# A helical minibinder against a polyketide cyclase

The binder covered a patch of strands and loops on its target, a polyketide cyclase. A tryptophan and a methionine offered nonpolar surface there, surrounded by acidic side chains, small polar residues and exposed backbone. The 68-residue minibinder faced this patch with two helices.

Target sequence: MPTPIDVTFERTFNGTPRRIYQLLAEMGTSQDAIWPFASQPFMRTAGPLTPGVTEEWHNGIHALLESAEPERSIVWRIDTEGIDGTHAFSLAQDGRKVTLTHRLSATLSDTEGRLLWRRLEEAHERSINGLFDKLARVLKR

Starting binder: NKHLEKLNGIINQFKKLEAFVKQVFSDPPASLKYLRKAKRFAKKYYKELIKELRKLIKEVRRDRGGNR

Predicted complex (target, then binder):
């Protein structure tokens, strides 16, 4: 029986959609300034974010870029057995600030997906919170 | 020094590749499909790092007027 998961983390930052989008787009490249963990890296293929071409791997999850709208969103389509869905960053201007949302929306297969999520759930929370903390520090500059 | 900063960035990417390989192959048991996909990704990532090194070498030569 497939199990739905839908997990959202949200935080508001001083900065612009342009700057925050740039930092997110560079995450996993040699220019990465915001991913918080060295031993559990976020890695992506080089070059501009290109739907259908750019790939990333983090926390045991492989994904293919589904869409990228500058200053608005980056959507990664999960390509890992046992979990079907997306994880995405979206930006919304909120006056002089920007609200960044990360949403993981997926369906877990019975055994494989549930085992993966049991290991991933805490790692995901730590990763997003750590990312938001580091992003806030970079934006203070 | 801008060339040293770029080199350090590339070195950090090789360290990420090492961490990735350790992560993928240290936990039991991953399917052959998963491992093949991870290998393909690692190969692609490695090739891009070599391209970045070649690019850096060209930049160093250009800034030095092509001498050694």
């Amino acid at each position: 029986m497939p199990t739905p998961i839908d997990v959202t983390f949200e935080r508001t930052f001083n900065g612009t959609p342009r700057r925050i989008y740039q930092l997110l787009a560079e995450m996993g490249t040699s220019q990465d300034a915001i991913w918080p963990f060295a031993s559990q890296p976020f890695m992506r293929t080089a070059g501009p974010l290109t739907p259908g071409v750019t790939e990333e791997w983090h926390n045991g999850i492989h994904a293919l870029l589904e869409s990228a709208e500058p200053e608005r969103s980056i959507v990664w389509r999960i390509d890992t057995e046992g979990i079907d869905g997306t994880h995405a960053f979206s930006l919304a201007q909120d006056g002089r600030k920007v609200t960044l949302t990360h949403r993981l929306s997926a369906t877990l297969s019975d055994t494989e997906g549930r085992l993966l999520w049991r290991r991933l759930e805490e790692a995901h929370e730590r990763s997003i919170n750590g990312l938001f903390d580091k992003l806030a520090r970079v934006l203070k500059r | 020094n801008k060339h040293l900063e770029k080199l350090n960035g590339i070195i950090n990417q090789f360290k990420k590749l090492e961490a990735f390989v350790k992560q993928v192959f240290s936990d039991p048991p991953a399917s052959l499909k998963y491992l093949r996909k991870a290998k393909r990704f690692a190969k692609k990532y490695y090739k891009e790092l070599i391209k970045e090194l070649r690019k850096l070498i060209k930049e160093v030569r250009r800034d030095r007027g092509g001498n050694r």

All structures, and all judgments of stronger, weaker or unchanged binding, came from computation rather than experiment. Each mutant carried one or more swaps in the binder and was compared with the template, meaning the best design up to that point.

## Helix 2 and the target's strand

The first mutant combined K37V, F41H and Y45H in helix 2. Lys37 had touched target Trp57 and engaged Asp79 through a salt bridge and a backbone hydrogen bond. Phe41 had covered target Met43, Thr45 and the strand from Glu55 to Trp57, while Tyr45 lay against target Met43 and Arg44. The combination was predicted to weaken binding greatly. The binder could not be placed reliably, so no new contacts were available to explain the loss.

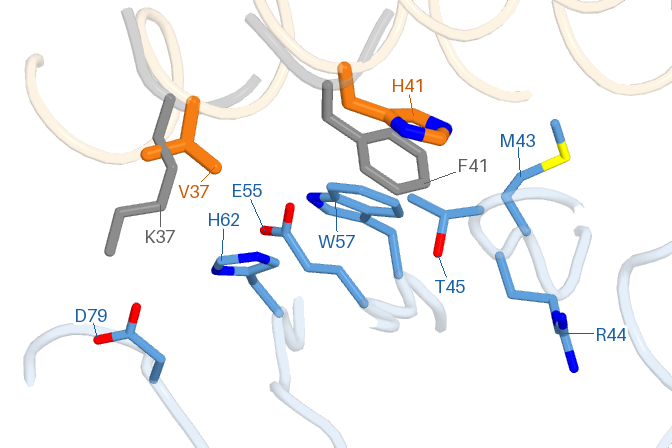
F41H and K37V near target Met43, Trp57 and Asp79, with old side chains in gray, new ones in orange and target residues in blue. Dashes in these pictures mark polar contacts in a single prediction; the text follows the consensus of the predictions, so the two can differ.

L17K, F41W and Y45M changed the same two aromatic positions along with Leu17, a helix 1 residue that grazed target Met43. Predicted binding fell sharply, again without a dependable bound structure. A charge at position 17 may have disturbed the binder's own packing, although the bulkier ring at 41 was also a suspect.

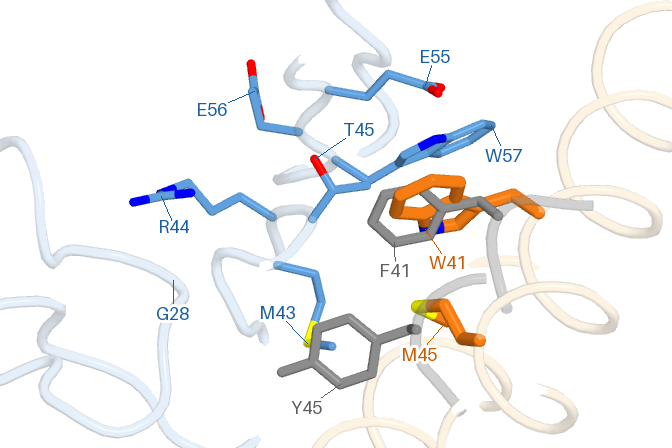
F41W and Y45M with target Met43, Arg44 and Trp57.

Next came K16F, R40K and F41Y. Lys16 had formed a salt bridge with target Asp32 and touched Pro41 and Met43, while Arg40, beside Phe41 in the binder, had paired with target Glu55. These swaps were predicted to weaken binding severely. The binder's position was uncertain, so losing a charge could not be separated from the two subtler changes.

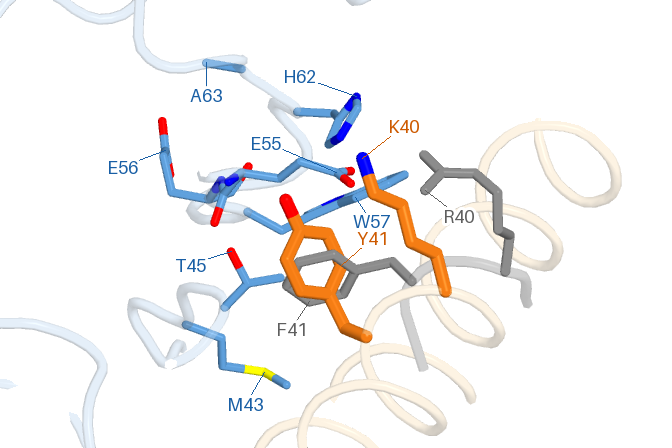
F41Y and R40K, overlaid on the template's pose, near target Met43, Glu55 and Trp57.

Y34L was paired with F41H. Both original rings had contacted target Trp57, and Tyr34 also hydrogen-bonded to the backbone of target Gly60. Much weaker binding was predicted, and no trustworthy arrangement emerged. Altering two neighbours of the tryptophan together may have removed too much support.

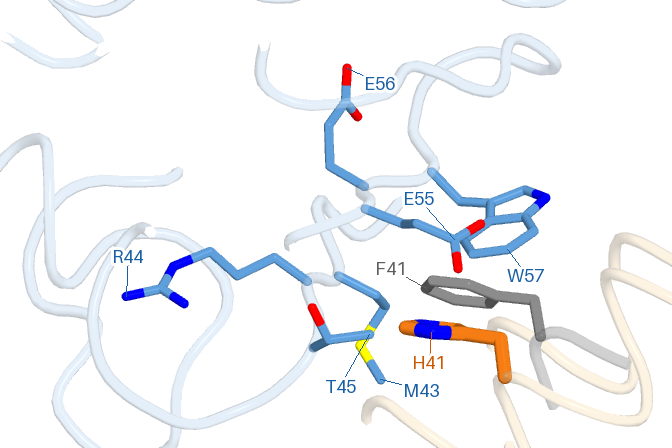
F41H beside target Met43, Thr45, Glu55 and Trp57.

## The binder's loop and the flanks of helix 2

P29L changed a loop proline with no persistent target contact, and E48D shortened a helix 2 glutamate that rested against target Ala46. The pair was predicted to strengthen binding and became the template. Leu29 reached Arg119 on a target helix, while Asp48 kept the Ala46 contact and added a hydrogen bond to its backbone. Either swap could have supplied the gain.

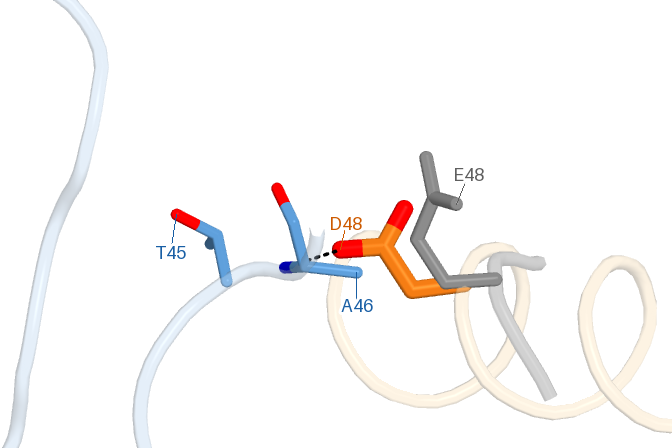
E48D next to target Thr45 and Ala46.

K33L and A38L replaced a lysine that skimmed target Glu81 and an alanine that sat against target Trp57. Binding was predicted to weaken substantially. Leu38 still met the tryptophan, but Leu33 had no regular partner. Despite some new contacts elsewhere, binder Tyr34 lost its bond to target Gly60, and binder Lys16 left target Met43. The larger residue at 38 may have shifted the helices, though it was never tested alone.

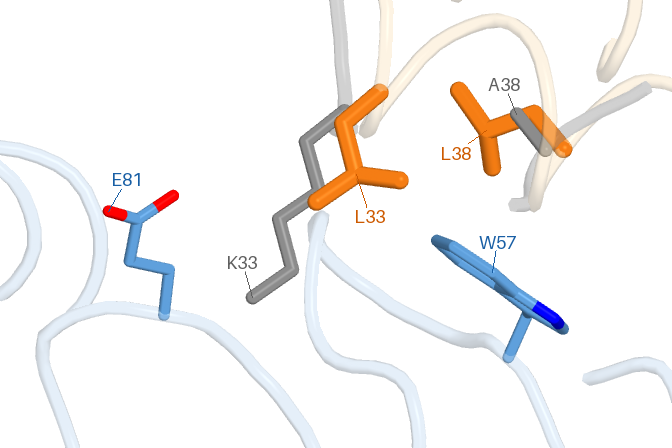
A38L and K33L with target Trp57 and Glu81.

## Helix 1 and the loop around target Met43

L17V trimmed the leucine at the fringe of target Met43. Predicted binding was essentially unchanged, and the template stayed. Val17 made the same marginal contact, and binder Tyr45 gained a hydrogen bond to the backbone of target Gly28. A smaller nonpolar residue apparently sufficed.

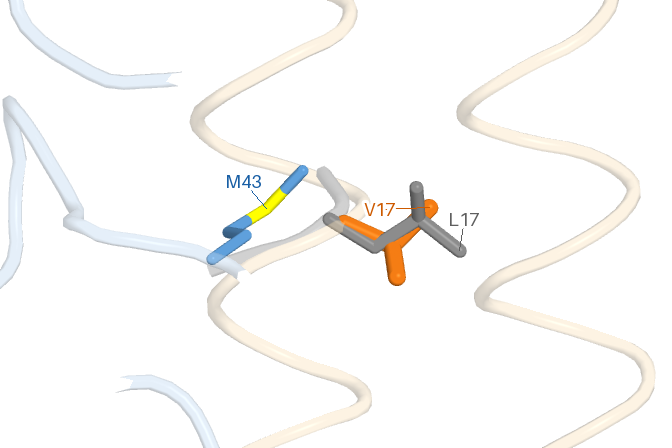
L17V beside target Met43.

L17K and Y34R put positive charges in place of that leucine and of the tyrosine that contacted and hydrogen-bonded to target Trp57 and Gly60. The prediction was a large loss of binding. Lys17 remained peripheral, while Arg34 held on to Gly60 but lost Trp57. Both the missing tryptophan contact and a charge at a formerly nonpolar position were plausible causes.

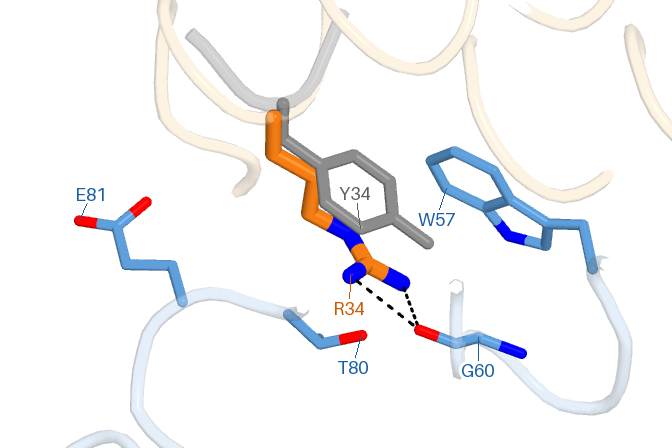
Y34R among target Trp57, Gly60, Thr80 and Glu81.

A19I enlarged a helix 1 alanine that faced target Ser39 and Pro41. This single swap was predicted to strengthen binding and was carried forward. Ile19 kept both partners, binder Lys16 and Gln23 gained hydrogen bonds to the backbones of target Phe42 and Ser39, respectively, and binder Lys33 settled against target Glu81. The branched side chain probably filled the space beside the loop better, helping nearby polar groups line up.

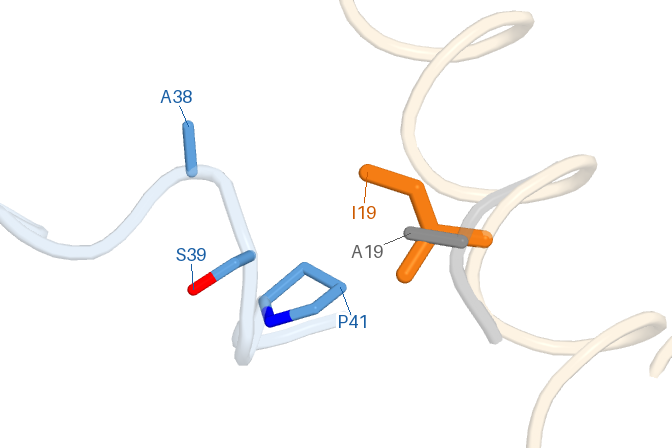
A19I with target Ala38, Ser39 and Pro41.

## The contact face of helix 2

F41S removed the ring that spanned target Met43, Thr45 and Glu55 through Trp57. Computed binding held steady, and the swap was not adopted. Ser41 hydrogen-bonded to target Glu55 and Trp57, and binder Lys37 and Tyr45 gained contacts while helix 1 lost some. Polar interactions seemingly offset the missing ring, so losing phenylalanine was not in itself a sufficient explanation for the earlier mutants at this position.

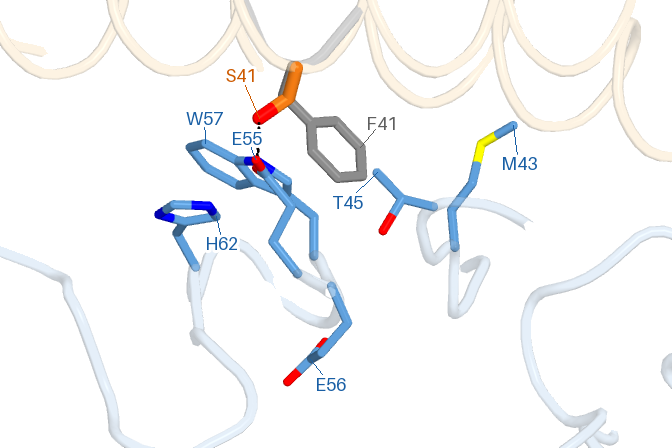
F41S near target Met43, Glu55, Trp57 and His62.

K33R exchanged a lysine that by now touched target Glu81 and formed a salt bridge with it. No appreciable change in binding was predicted, so the template kept lysine. Arg33 stayed against the glutamate without the bridge, suggesting that this ion pair contributed little.

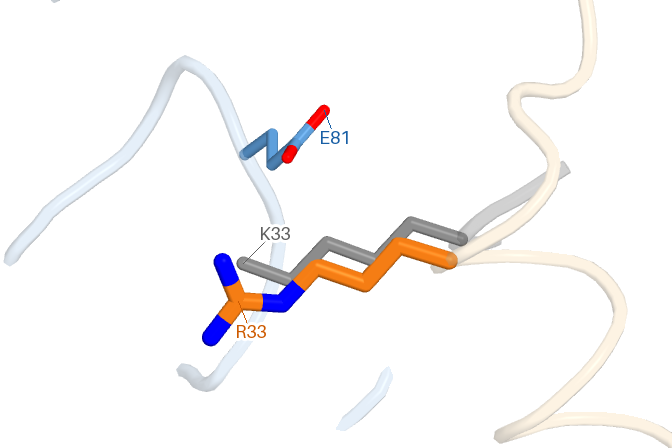
K33R beside target Glu81.

Y45D and D48A removed the ring lying on target Met43 and Arg44 and the aspartate bonded to target Ala46. Binding was expected to stay about level, and neither swap was kept. Both new residues made only glancing contact and several polar links elsewhere disappeared, but binder Phe41 reached target Arg44. That may have compensated in part, though the contacts did not fully explain the tolerance.

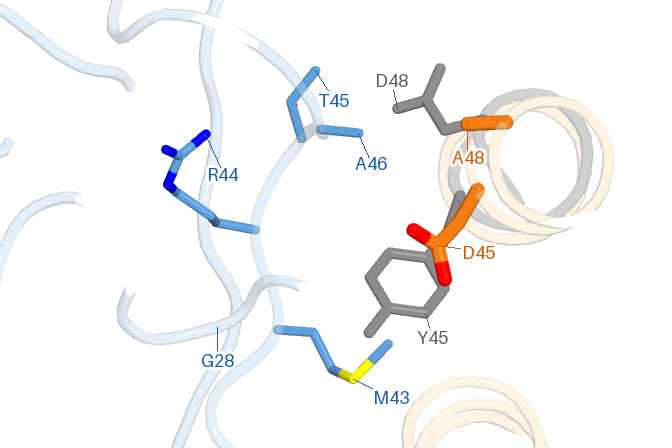
Y45D and D48A with target Met43, Arg44 and Ala46.

## Both helices and the target's acidic loops

I19E and K37R altered the isoleucine against target Ser39 and Pro41 and the lysine linking target Trp57 and Asp79. Together they were predicted to weaken binding. Arg37 reproduced the lysine's interactions, whereas Glu19 lost target Pro41, and binder Lys33 parted from target Glu81. This pointed tentatively to position 19, since a carboxylate is a poor match for proline's nonpolar ring.

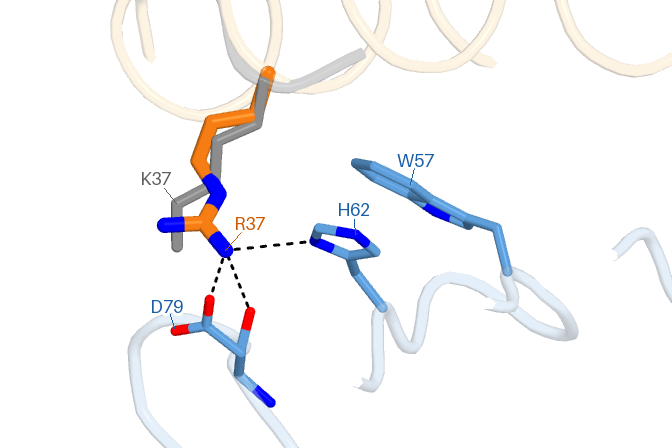
K37R near target Trp57, His62 and Asp79.

K37R was then combined with L17K, at the leucine bordering target Met43. Modelled binding dropped steeply, and the complex had no well-defined structure. Every mutant containing Lys17 had fared very poorly, consistent with a need for nonpolar packing there, but other swaps always accompanied it.

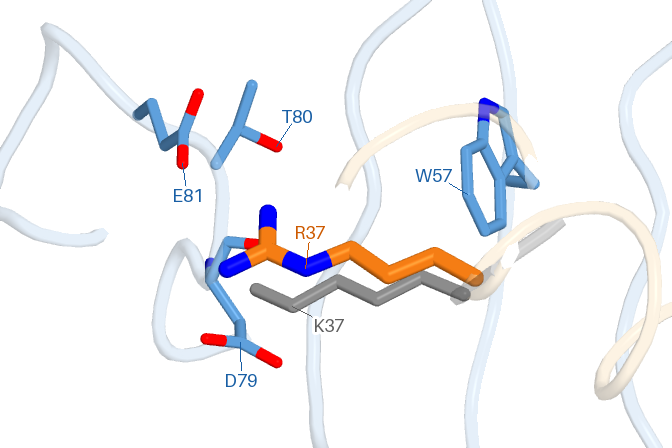
K37R, overlaid on the template's pose, with target Trp57, Asp79 and Glu81.

I11L, K16N and Y34M came together. Ile11 had no lasting target contact, Lys16 engaged target Asp32 and Pro41 through Met43, and Tyr34 bonded to target Trp57 and Gly60. Predicted binding was comparable, leaving the template in place. Asn16 still touched target Pro41 and Met43, and Met34 still touched Trp57, but the salt bridge and hydrogen bonds at these positions were gone. Covering these surfaces may have mattered more than the polar links.

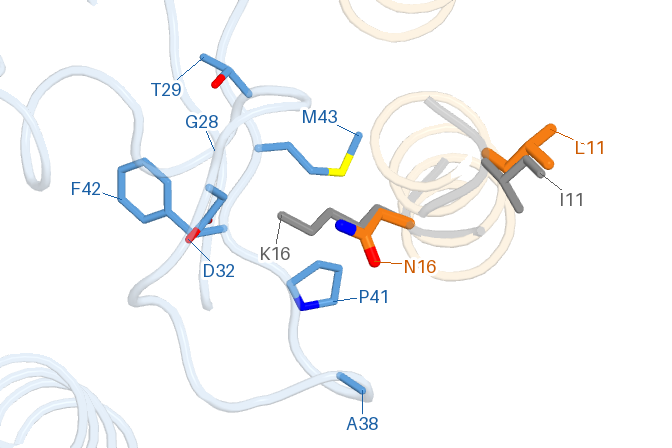
K16N and I11L with target Asp32, Pro41, Phe42 and Met43.

K39E reversed the charge of a helix 2 lysine that had no consistent partner on the target. The swap was predicted to preserve binding and was not retained. Glu39 likewise stayed clear of the target, which probably explained the indifference.

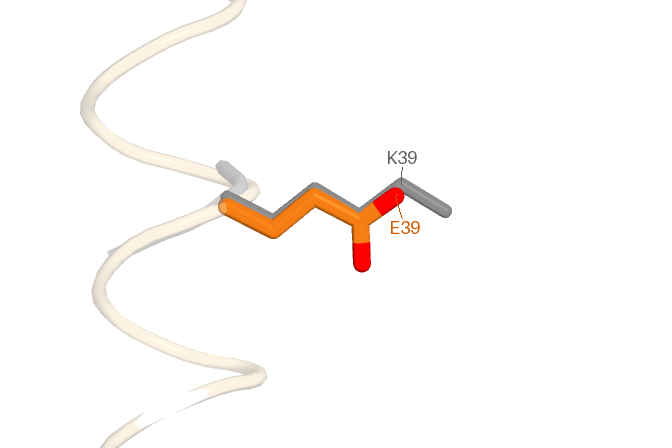
K39E, with no target residue close enough to be drawn.

K37V, this time alone, removed the lysine that lay along target Trp57 and paired with Asp79. Binding was computed to be much the same, and the template was unchanged. Val37 gave up the aspartate but contacted target Trp57 and His62, so nonpolar contact apparently substituted for the ion pair.

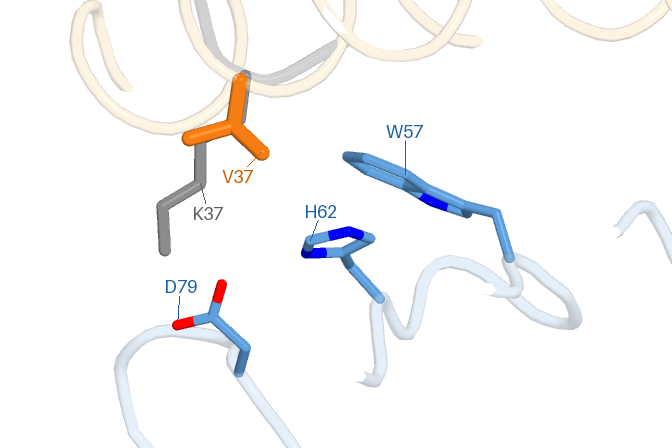
K37V among target Trp57, His62 and Asp79.

## Around target Gly28 and Ser30

G9P replaced a helix 1 glycine that only brushed target Ser30. The predicted effect on binding was neutral, and glycine stayed. Pro9 made fuller contact with the serine, while binder Lys16 lost its bond to target Phe42 and binder Lys33 its salt bridge to target Glu81. Proline often strains a helix, and the gains and losses may have cancelled.

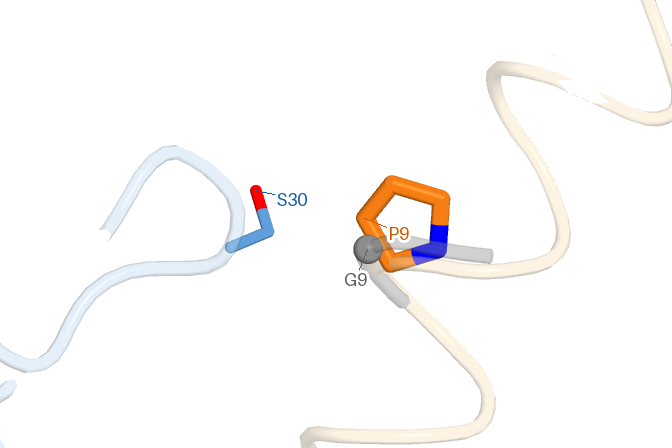
G9P next to target Ser30.

Y45F, R54K and K55Q changed the tyrosine on target Met43 and Arg44 and two helix 2 residues without stable target contacts. This mutant was predicted to strengthen binding and became the template. Phe45 kept both partners, Lys54 and Gln55 remained off the interface, and binder Gln13 lost a hydrogen bond to the backbone of target Thr29. Removing the hydroxyl may have made the ring easier to bury, but no new contact explained the gain and no swap was isolated.

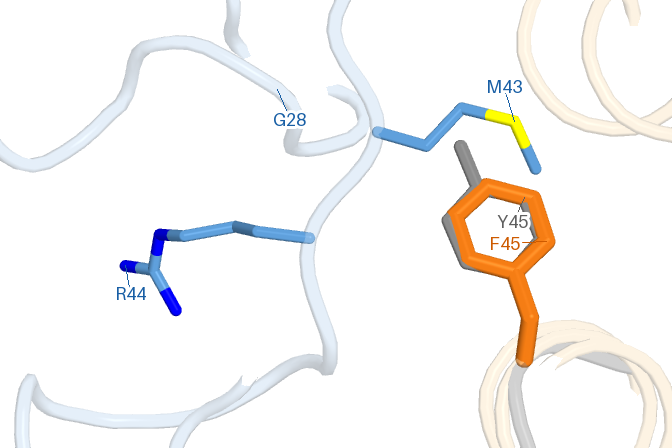
Y45F with target Gly28, Met43 and Arg44.

## The interface as a whole

That last mutant ranked best overall. It carried A19I, P29L, Y45F, E48D, R54K and K55Q, had a confidently modelled interface, and was predicted to bind far more strongly than the starting design.

Final binder: NKHLEKLNGIINQFKKLEIFVKQVFSDPLASLKYLRKAKRFAKKFYKDLIKELKQLIKEVRRDRGGNR

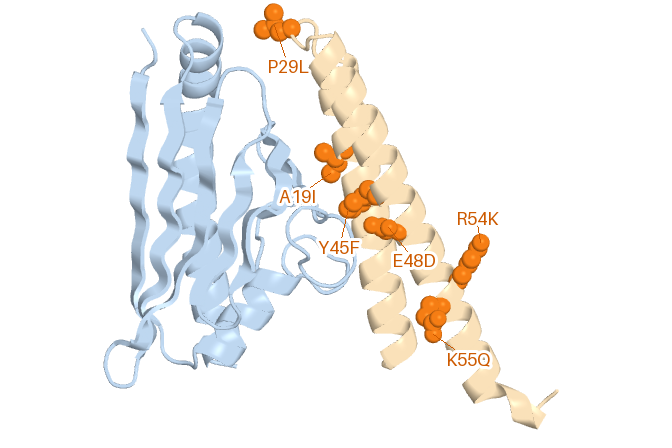
The final complex, with the target in pale blue, the binder in pale orange and side chains that differ from the start as orange spheres.

The predictions favored nonpolar coverage of target Pro41, Met43 and Trp57. The clearest preference was for isoleucine over alanine at binder position 19. Binder Phe20 and Phe41 each spanned the methionine and tryptophan, Phe45 adjoined the methionine, and Tyr34, Lys37 and Ala38 surrounded the tryptophan. There was some latitude: serine was tolerated at 41, valine at 37 and, alongside other swaps, methionine at 34 and aspartate at 45.

Around this centre, the favored binder hydrogen-bonded to target backbone through Gln13, Gln23 and Asp48, among others. Its Lys16, Lys37 and Arg40 paired with target Asp32, Asp79 and Glu55, respectively, although either lysine could be replaced with little predicted effect. Leu29 arrived together with Asp48, but its contact with target Arg119 was not among those of the final interface.

The predictions disfavored combinations containing lysine at 17, glutamate at 19, leucines at both 33 and 38, or a different aromatic ring at 41. Each of those warnings rested on mutants with several swaps, so none was established for a single residue.